Q: Which surface of Replication factor A protein 3 does this nanobody cover?

The target sequence is: MAEASSNPRVSAQYLDAYVGRNVILVGKVTQLRGDTAIIDSDGPVTAVLDRDAHLNNGSGAQVIGKVNPDLSIKVLTSRDLGPDVDFKLASAVVEATQNFKPLFVYEGN

The starting nanobody is: QLQLVESGGGLVQAGGSMRLSCAASRNIEDDSMGWHRQAPGKQRELVAKIVFEYIYSADSVKGRFTISRDNTKNTVYLQMNSLKVEDTAVYYCAAFIFKDDPFYWGQGTQVTVSS

This is the structural model for those sequences.
Amino acid sequence: MAEASSNPRVSAQYLDAYVGRNVILVGKVTQLRGDTAIIDSDGPVTAVLDRDAHLNNGSGAQVIGKVNPDLSIKVLTSRDLGPDVDFKLASAVVEATQNFKPLFVYEGN
Amino acid sequence: QLQLVESGGGLVQAGGSMRLSCAASRNIEDDSMGWHRQAPGKQRELVAKIVFEYIYSADSVKGRFTISRDNTKNTVYLQMNSLKVEDTAVYYCAAFIFKDDPFYWGQGTQVTVSS
Repeated sequence: MAEASSNPRVSAQYLDAYVGRNVILVGKVTQLRGDTAIIDSDGPVTAVLDRDAHLNNGSGAQVIGKVNPDLSIKVLTSRDLGPDVDFKLASAVVEATQNFKPLFVYEGN
Repeated sequence: QLQLVESGGGLVQAGGSMRLSCAASRNIEDDSMGWHRQAPGKQRELVAKIVFEYIYSADSVKGRFTISRDNTKNTVYLQMNSLKVEDTAVYYCAAFIFKDDPFYWGQGTQVTVSS
């Protein structure tokens, strides 16, 4: 199925179901310290960055990476989304994806 | 290389309290530090973690367990209150350090909650 082959969009509350998998997370960077970022995505998420990451505190970010056993994300790819991200829309997309996963391939309502 | 040594486990009656300690061999201020547990026949699960000022606790322990860190002593604590029989497990201290990809684990300390 196409949904099974793509990286799922998640927020903080869904991470425990995805340990060992790559996920997509969008949120607001609330803290950067060393190579660790805290990203608010309906709750705080720890992101472990590499040296090439260009995230900015206070800005939106998209990260793609693997979920660790402590529910942090080892980031493979990150993108700064700037200051004007609609986080309520991003949250709604995640909720639709997570709550209606079996229905994503179903085209009827 | 980071060494983690847990202490404070043992036998406690249900409803009781216990504090676990995890001493680190070096400064841990910027690390993701956490407690995981593994009950017999079950997978190891995250119980709580602390990164900077952020604290996470699993739903099964929220309101009962509190993680804290004393950076001057390089020590992480898990205060466990209102203990239940289902909290019985080996508790492991863990650290994630960006440069070292793999998690560092302690040897574990047994917590047994009797009814």

A: It covers a patch of beta strands and a connecting loop, where hydrophobic side chains lie among polar and charged ones. The structures and binding outcomes discussed here are all computed, not measured. Numbering runs sequentially along each chain, with no antibody scheme.

Q: What happens with the binder edits p.Phe52Asp in CDR2 and p.Asp101Tyr in CDR3?

A: Predicted affinity decreases sharply, and the mutant has no reliable pose. Phe52 originally rests against target Gln31, Arg33, Thr36 and Ile38, while Asp101 forms a salt bridge with target Lys74. Losing either interaction could be responsible.

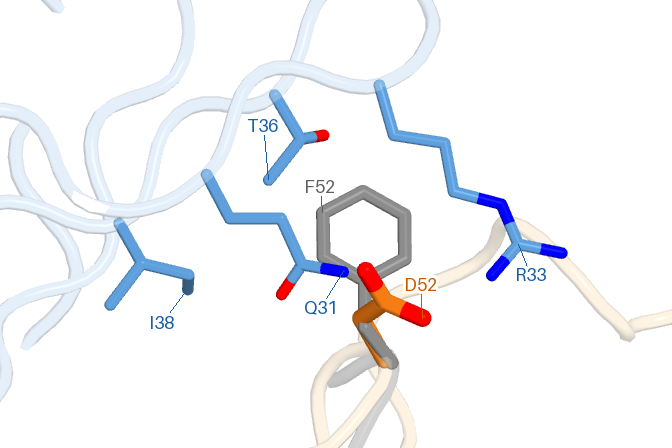
Edit p.Phe52Asp is overlaid on the earlier pose, with the old side chain gray, the new one orange, and target Gln31, Arg33, Thr36 and Ile38 blue. Throughout, dashed lines are the polar contacts of just the one model drawn; a bond that most other predictions lack is treated as absent in the text.

Q: And p.Met33Val in CDR1 with p.Phe52Trp?

A: Predicted affinity increases, making this mutant the current lead. Trp52 meets the same four target residues, perhaps covering them more fully with its larger ring. Binder position 33 makes no steady contact before or after. Elsewhere, binder Lys49 gains a salt bridge to target Asp70 and Phe98 reaches target Thr46, while Tyr54 loses a hydrogen bond to the backbone of target Pro44. This comparison cannot separate the two edits.

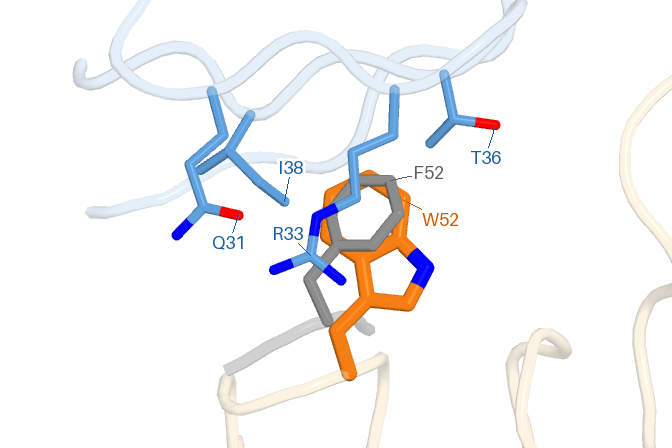
Edit p.Phe52Trp is shown beside target Gln31, Arg33, Thr36 and Ile38.

Q: From there, what about p.Trp52Asp with p.Lys99Arg in CDR3?

A: There is a large decrease in predicted affinity, with no dependable placement. Aspartate removes the ring that covers the strands, and arginine keeps a positive charge where Lys99 already sits near target Arg51. The lost ring seems the likelier cause.

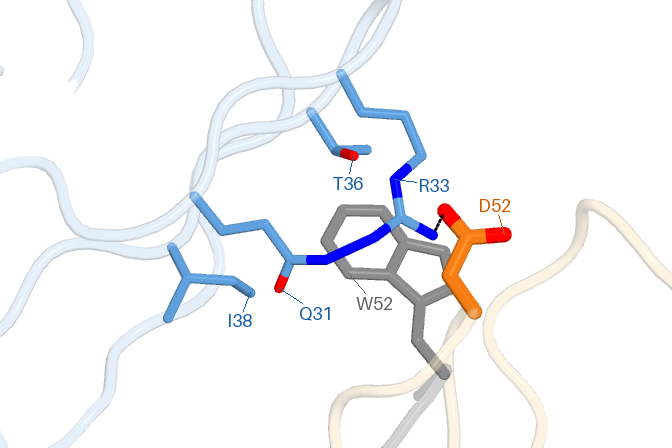
Edit p.Trp52Asp appears with target Gln31, Arg33, Thr36 and Ile38.

Q: What does p.Lys49Asn in CDR2 do?

A: It increases predicted affinity and joins the current lead. Lys49 hydrogen-bonds to target Thr46 and the backbone of target Asp70, besides forming its salt bridge, whereas Asn49 only grazes Asp70. The contacts do not explain the gain. Possibly, stripping water from lysine costs more than its bonds repay.

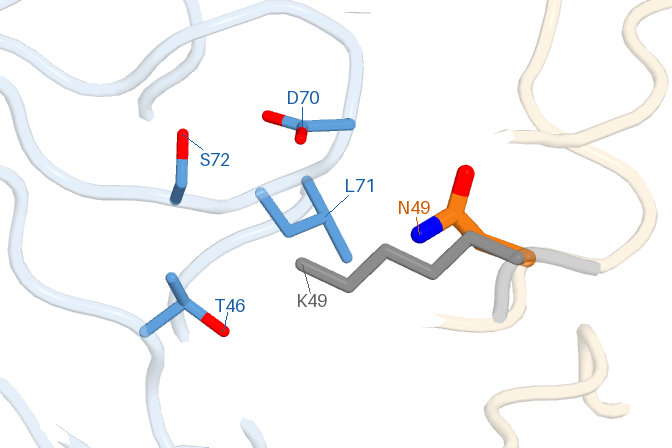
Edit p.Lys49Asn is drawn with target Thr46, Asp70, Leu71 and Ser72.

Q: How about p.Ser32Arg in CDR1 with p.Tyr54Arg in CDR2?

A: Predicted affinity decreases steeply, and the binding mode becomes uncertain. In the current lead, Ser32 hydrogen-bonds to target Asp70, while Tyr54 bonds to target Gln31 and lies against Ile38 and Pro44. Arginine may be too long for the first site or too polar for the second.

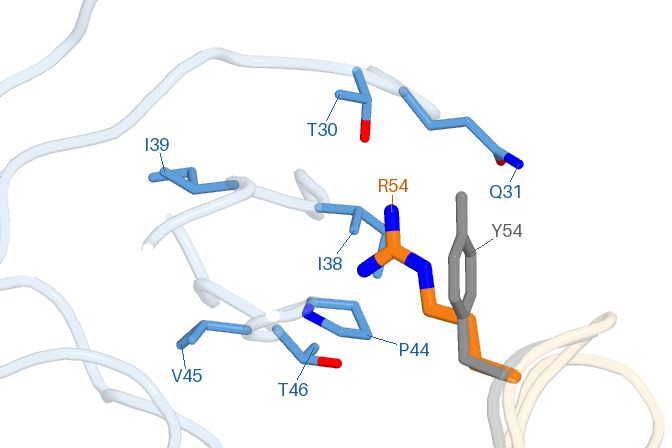
Edit p.Tyr54Arg is overlaid on the earlier pose near target Gln31, Ile38 and Pro44.

Q: And p.Asn49Asp with p.Tyr54Phe?

A: The pair greatly decreases predicted affinity, leaving no trustworthy pose. Aspartate would put a negative charge near target Asp70, and phenylalanine lacks tyrosine's hydrogen-bonding hydroxyl. Either could matter, although both edits nearly preserve shape.

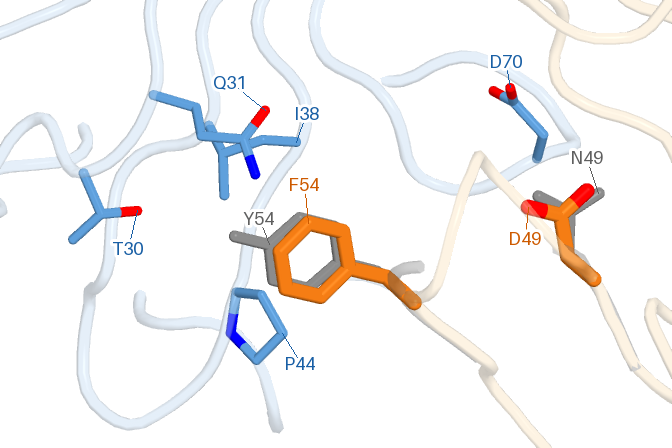
Edits p.Tyr54Phe and p.Asn49Asp are overlaid on the earlier pose near target Gln31, Ile38, Pro44 and Asp70.

Q: What follows from p.Val51Ile and p.Trp52Phe, both in CDR2?

A: Predicted affinity decreases. Either residue at 51 only brushes target Thr46, but Phe52 keeps just Arg33 of tryptophan's target partners. Binder Phe98 also loses target Thr36, although Lys99 gains a salt bridge to target Asp35.

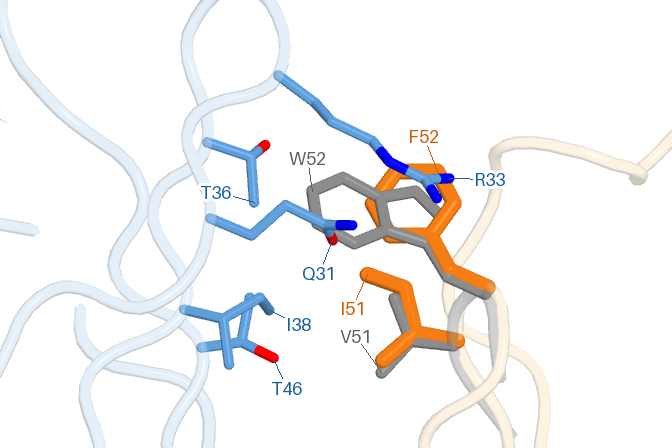
Edits p.Trp52Phe and p.Val51Ile appear with target Gln31, Arg33, Thr36, Ile38 and Thr46.

Q: And p.Trp52Phe alone?

A: This also decreases predicted affinity. Phenylalanine holds target Arg33 and Ile38 but gives up Gln31 and Thr36. With the edit isolated, tryptophan's broader ring appears to matter in its own right.

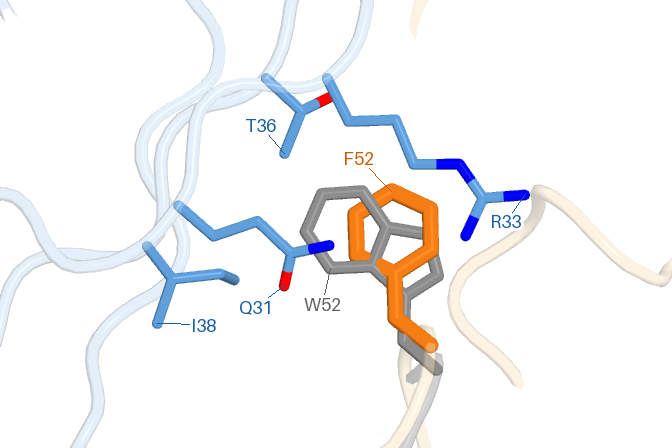
Edit p.Trp52Phe is shown against target Gln31, Arg33, Thr36 and Ile38.

Q: What about p.Trp52Glu with p.Tyr54Met?

A: Predicted affinity decreases greatly, and no convincing complex emerges. Both rings that cover target Ile38 give way to flexible chains, which probably cannot supply the same flat surface.

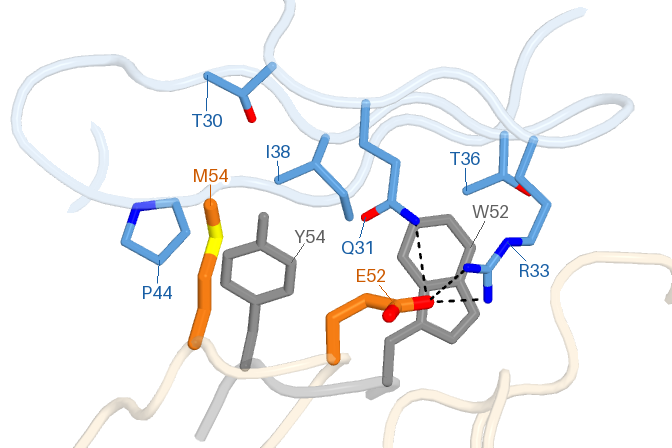
Edits p.Tyr54Met and p.Trp52Glu are drawn with target Gln31, Arg33, Ile38 and Pro44.

Q: How does p.Phe96Leu in CDR3 fare?

A: Predicted affinity is essentially unchanged, so the current lead keeps Phe96. Its ring rests on target Val48, whereas leucine lightly touches target Val48, Asn68, Asp70 and Ser72. A smaller hydrophobic side chain apparently suffices.

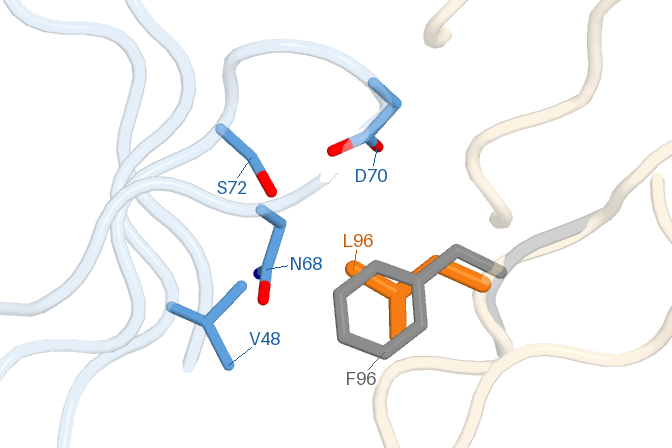
Edit p.Phe96Leu appears among target Val48, Asn68, Asp70 and Ser72.

Q: And p.Asn49Tyr with p.Phe98Val in CDR3?

A: A large decrease in predicted affinity follows, and the mutant cannot be placed reliably. Phe98 spans target Thr36, Thr46 and Val48, probably beyond valine's reach. Tyrosine at 49 might also crowd target Asp70, so the cause stays open.

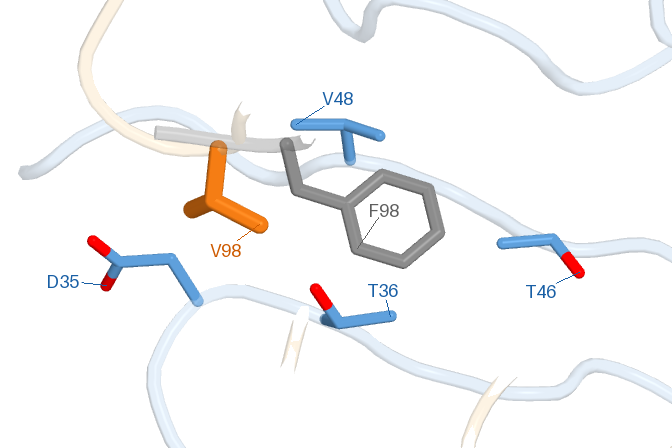
Edit p.Phe98Val is shown with target Asp35, Thr36, Thr46 and Val48.

Q: What does p.Tyr56Val in CDR2 do?

A: It decreases predicted affinity. Tyr56 leans on target Leu71, while the shorter valine only skims Leu71 and Pro44. Binder framework residue Leu46 also loses its contact with target Asp70, suggesting that the ring helps seat the nanobody on this side.

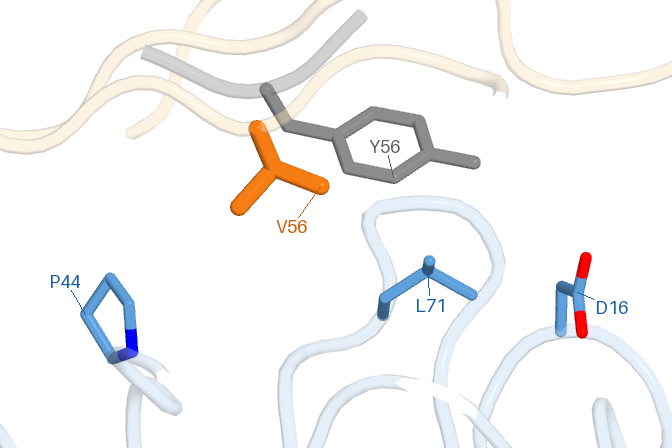
Edit p.Tyr56Val is drawn with target Asp16, Pro44 and Leu71.

Q: How about p.Trp52Tyr with p.Phe96Gln?

A: Predicted affinity decreases sharply, with the pose unresolved. Tyrosine offers the strands a smaller ring, and glutamine would bring a polar amide beside hydrophobic target Val48. Both may contribute.

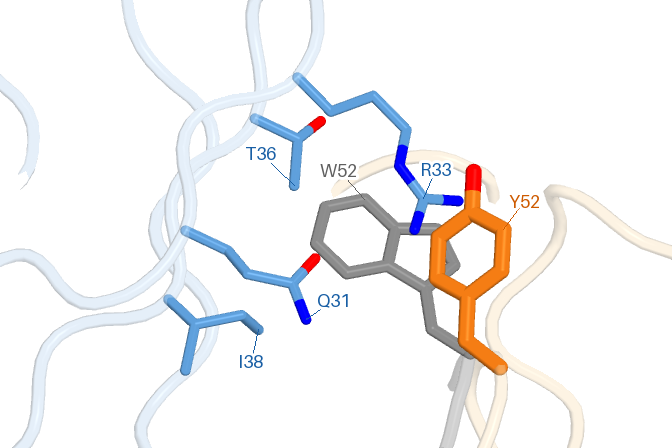
Edit p.Trp52Tyr is overlaid on the earlier pose beside target Gln31, Arg33, Thr36 and Ile38.

Q: And p.Pro102Glu in CDR3?

A: Predicted affinity increases, and the mutant becomes the current lead. Neither residue touches the target consistently, so contacts offer no explanation. Replacing proline might let the loop settle differently.

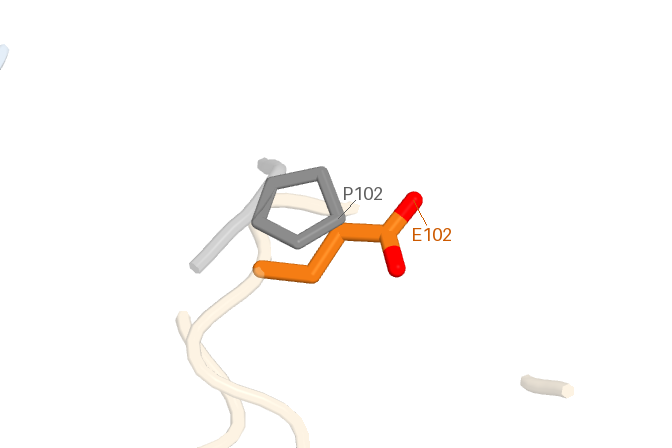
Edit p.Pro102Glu is shown with no target residue close enough to draw.

Q: What does p.Trp52Asp do by itself?

A: Alone, it greatly decreases predicted affinity and leaves no credible pose. Aspartate could in principle pair with target Arg33, but that apparently cannot replace a ring spread across Gln31, Arg33, Thr36 and Ile38.

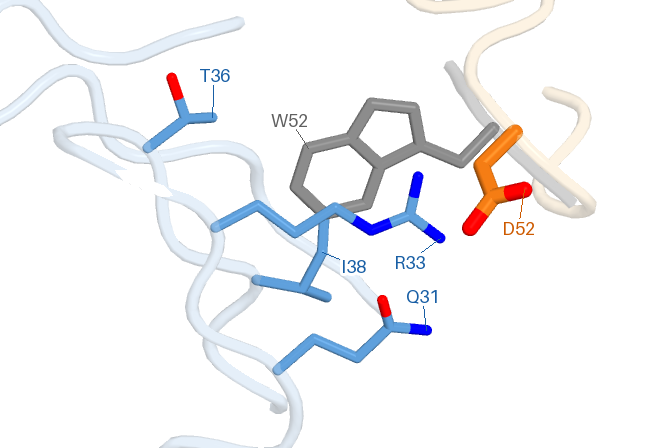
Edit p.Trp52Asp is overlaid on the earlier pose with target Gln31, Arg33, Thr36 and Ile38.

Q: What about p.Glu53Tyr with p.Tyr54Leu in CDR2?

A: The decrease in predicted affinity is large. Tyr53 still hydrogen-bonds to target Gln31 and now rests against it, but glutamate's salt bridge to target Arg33 is gone. Leu54 keeps contact with target Ile38 and Pro44 while losing the bond to Gln31. Packing alone seems insufficient here, though neither edit is isolated.

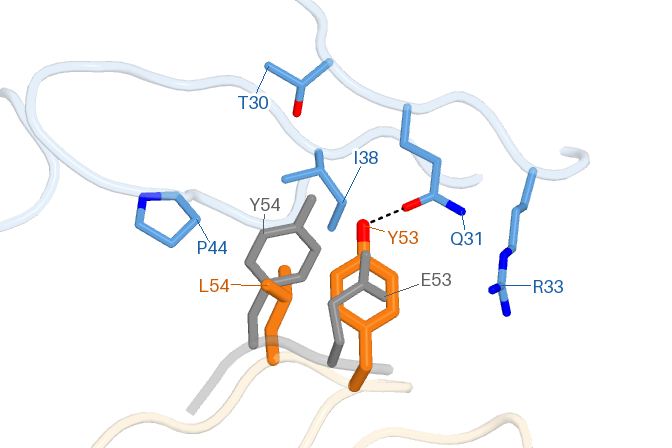
Edits p.Tyr54Leu and p.Glu53Tyr appear with target Gln31, Arg33, Ile38 and Pro44.

Q: And p.Trp52Gln?

A: Predicted affinity decreases heavily. Of tryptophan's target partners, glutamine retains only Arg33. Binder Glu53 and Tyr54 lose their bonds to target Gln31, and Glu53 loses its salt bridge to Arg33, although binder Asp30 gains one. Tryptophan may therefore also position its neighbors.

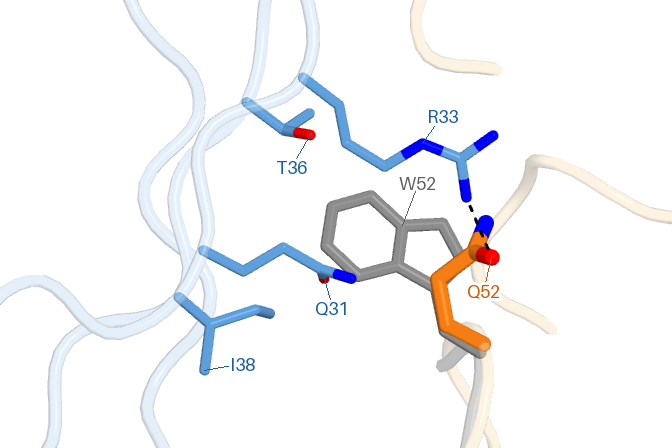
Edit p.Trp52Gln is drawn beside target Gln31, Arg33, Thr36 and Ile38.

Q: Which design comes out best overall?

A: The one carrying p.Met33Val, p.Lys49Asn, p.Phe52Trp and p.Pro102Glu. Its predicted affinity is far above the starting nanobody's, and its interface is confidently modelled.

Its sequence is: QLQLVESGGGLVQAGGSMRLSCAASRNIEDDSVGWHRQAPGKQRELVANIVWEYIYSADSVKGRFTISRDNTKNTVYLQMNSLKVEDTAVYYCAAFIFKDDEFYWGQGTQVTVSS

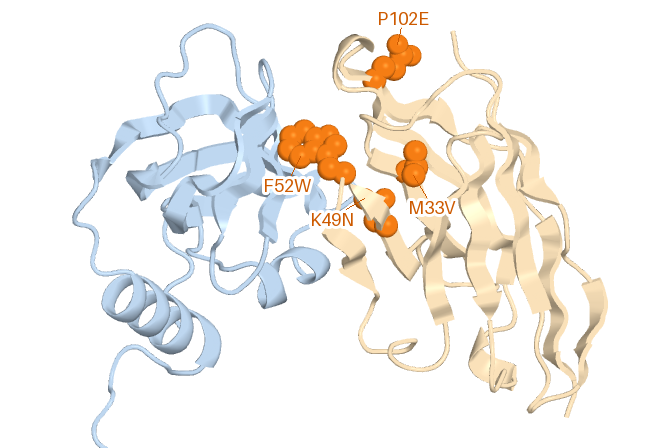
The whole final complex shows the target pale blue, the binder pale orange and the changed side chains as orange spheres.

Q: So what does this target want from a binder?

A: The predictions favor broad rings over the strands, supported by polar bonds. The clearest preferences are binder Trp52, covering target Gln31, Arg33, Thr36 and Ile38, and Tyr56, against target Leu71. Paired edits suggest, less firmly, keeping Glu53 and Tyr54 for their bonds around target Gln31, Phe98 across target Thr46 and Val48, and a small Ser32 beside target Asp70. Binder position 96 accepts phenylalanine or leucine.

Asn49 is favored over lysine and Glu102 over proline, despite little or no contact. The modelled interface also uses binder Asp101 against target Lys74, and binder His36, Phe103 and Trp105 around target Pro69, though their individual worth is untested. Above all, the predictions argue against smaller, polar or acidic residues at 52. They also disfavor shortening 56 and, more tentatively, bringing extra bulk or negative charge next to target Asp70.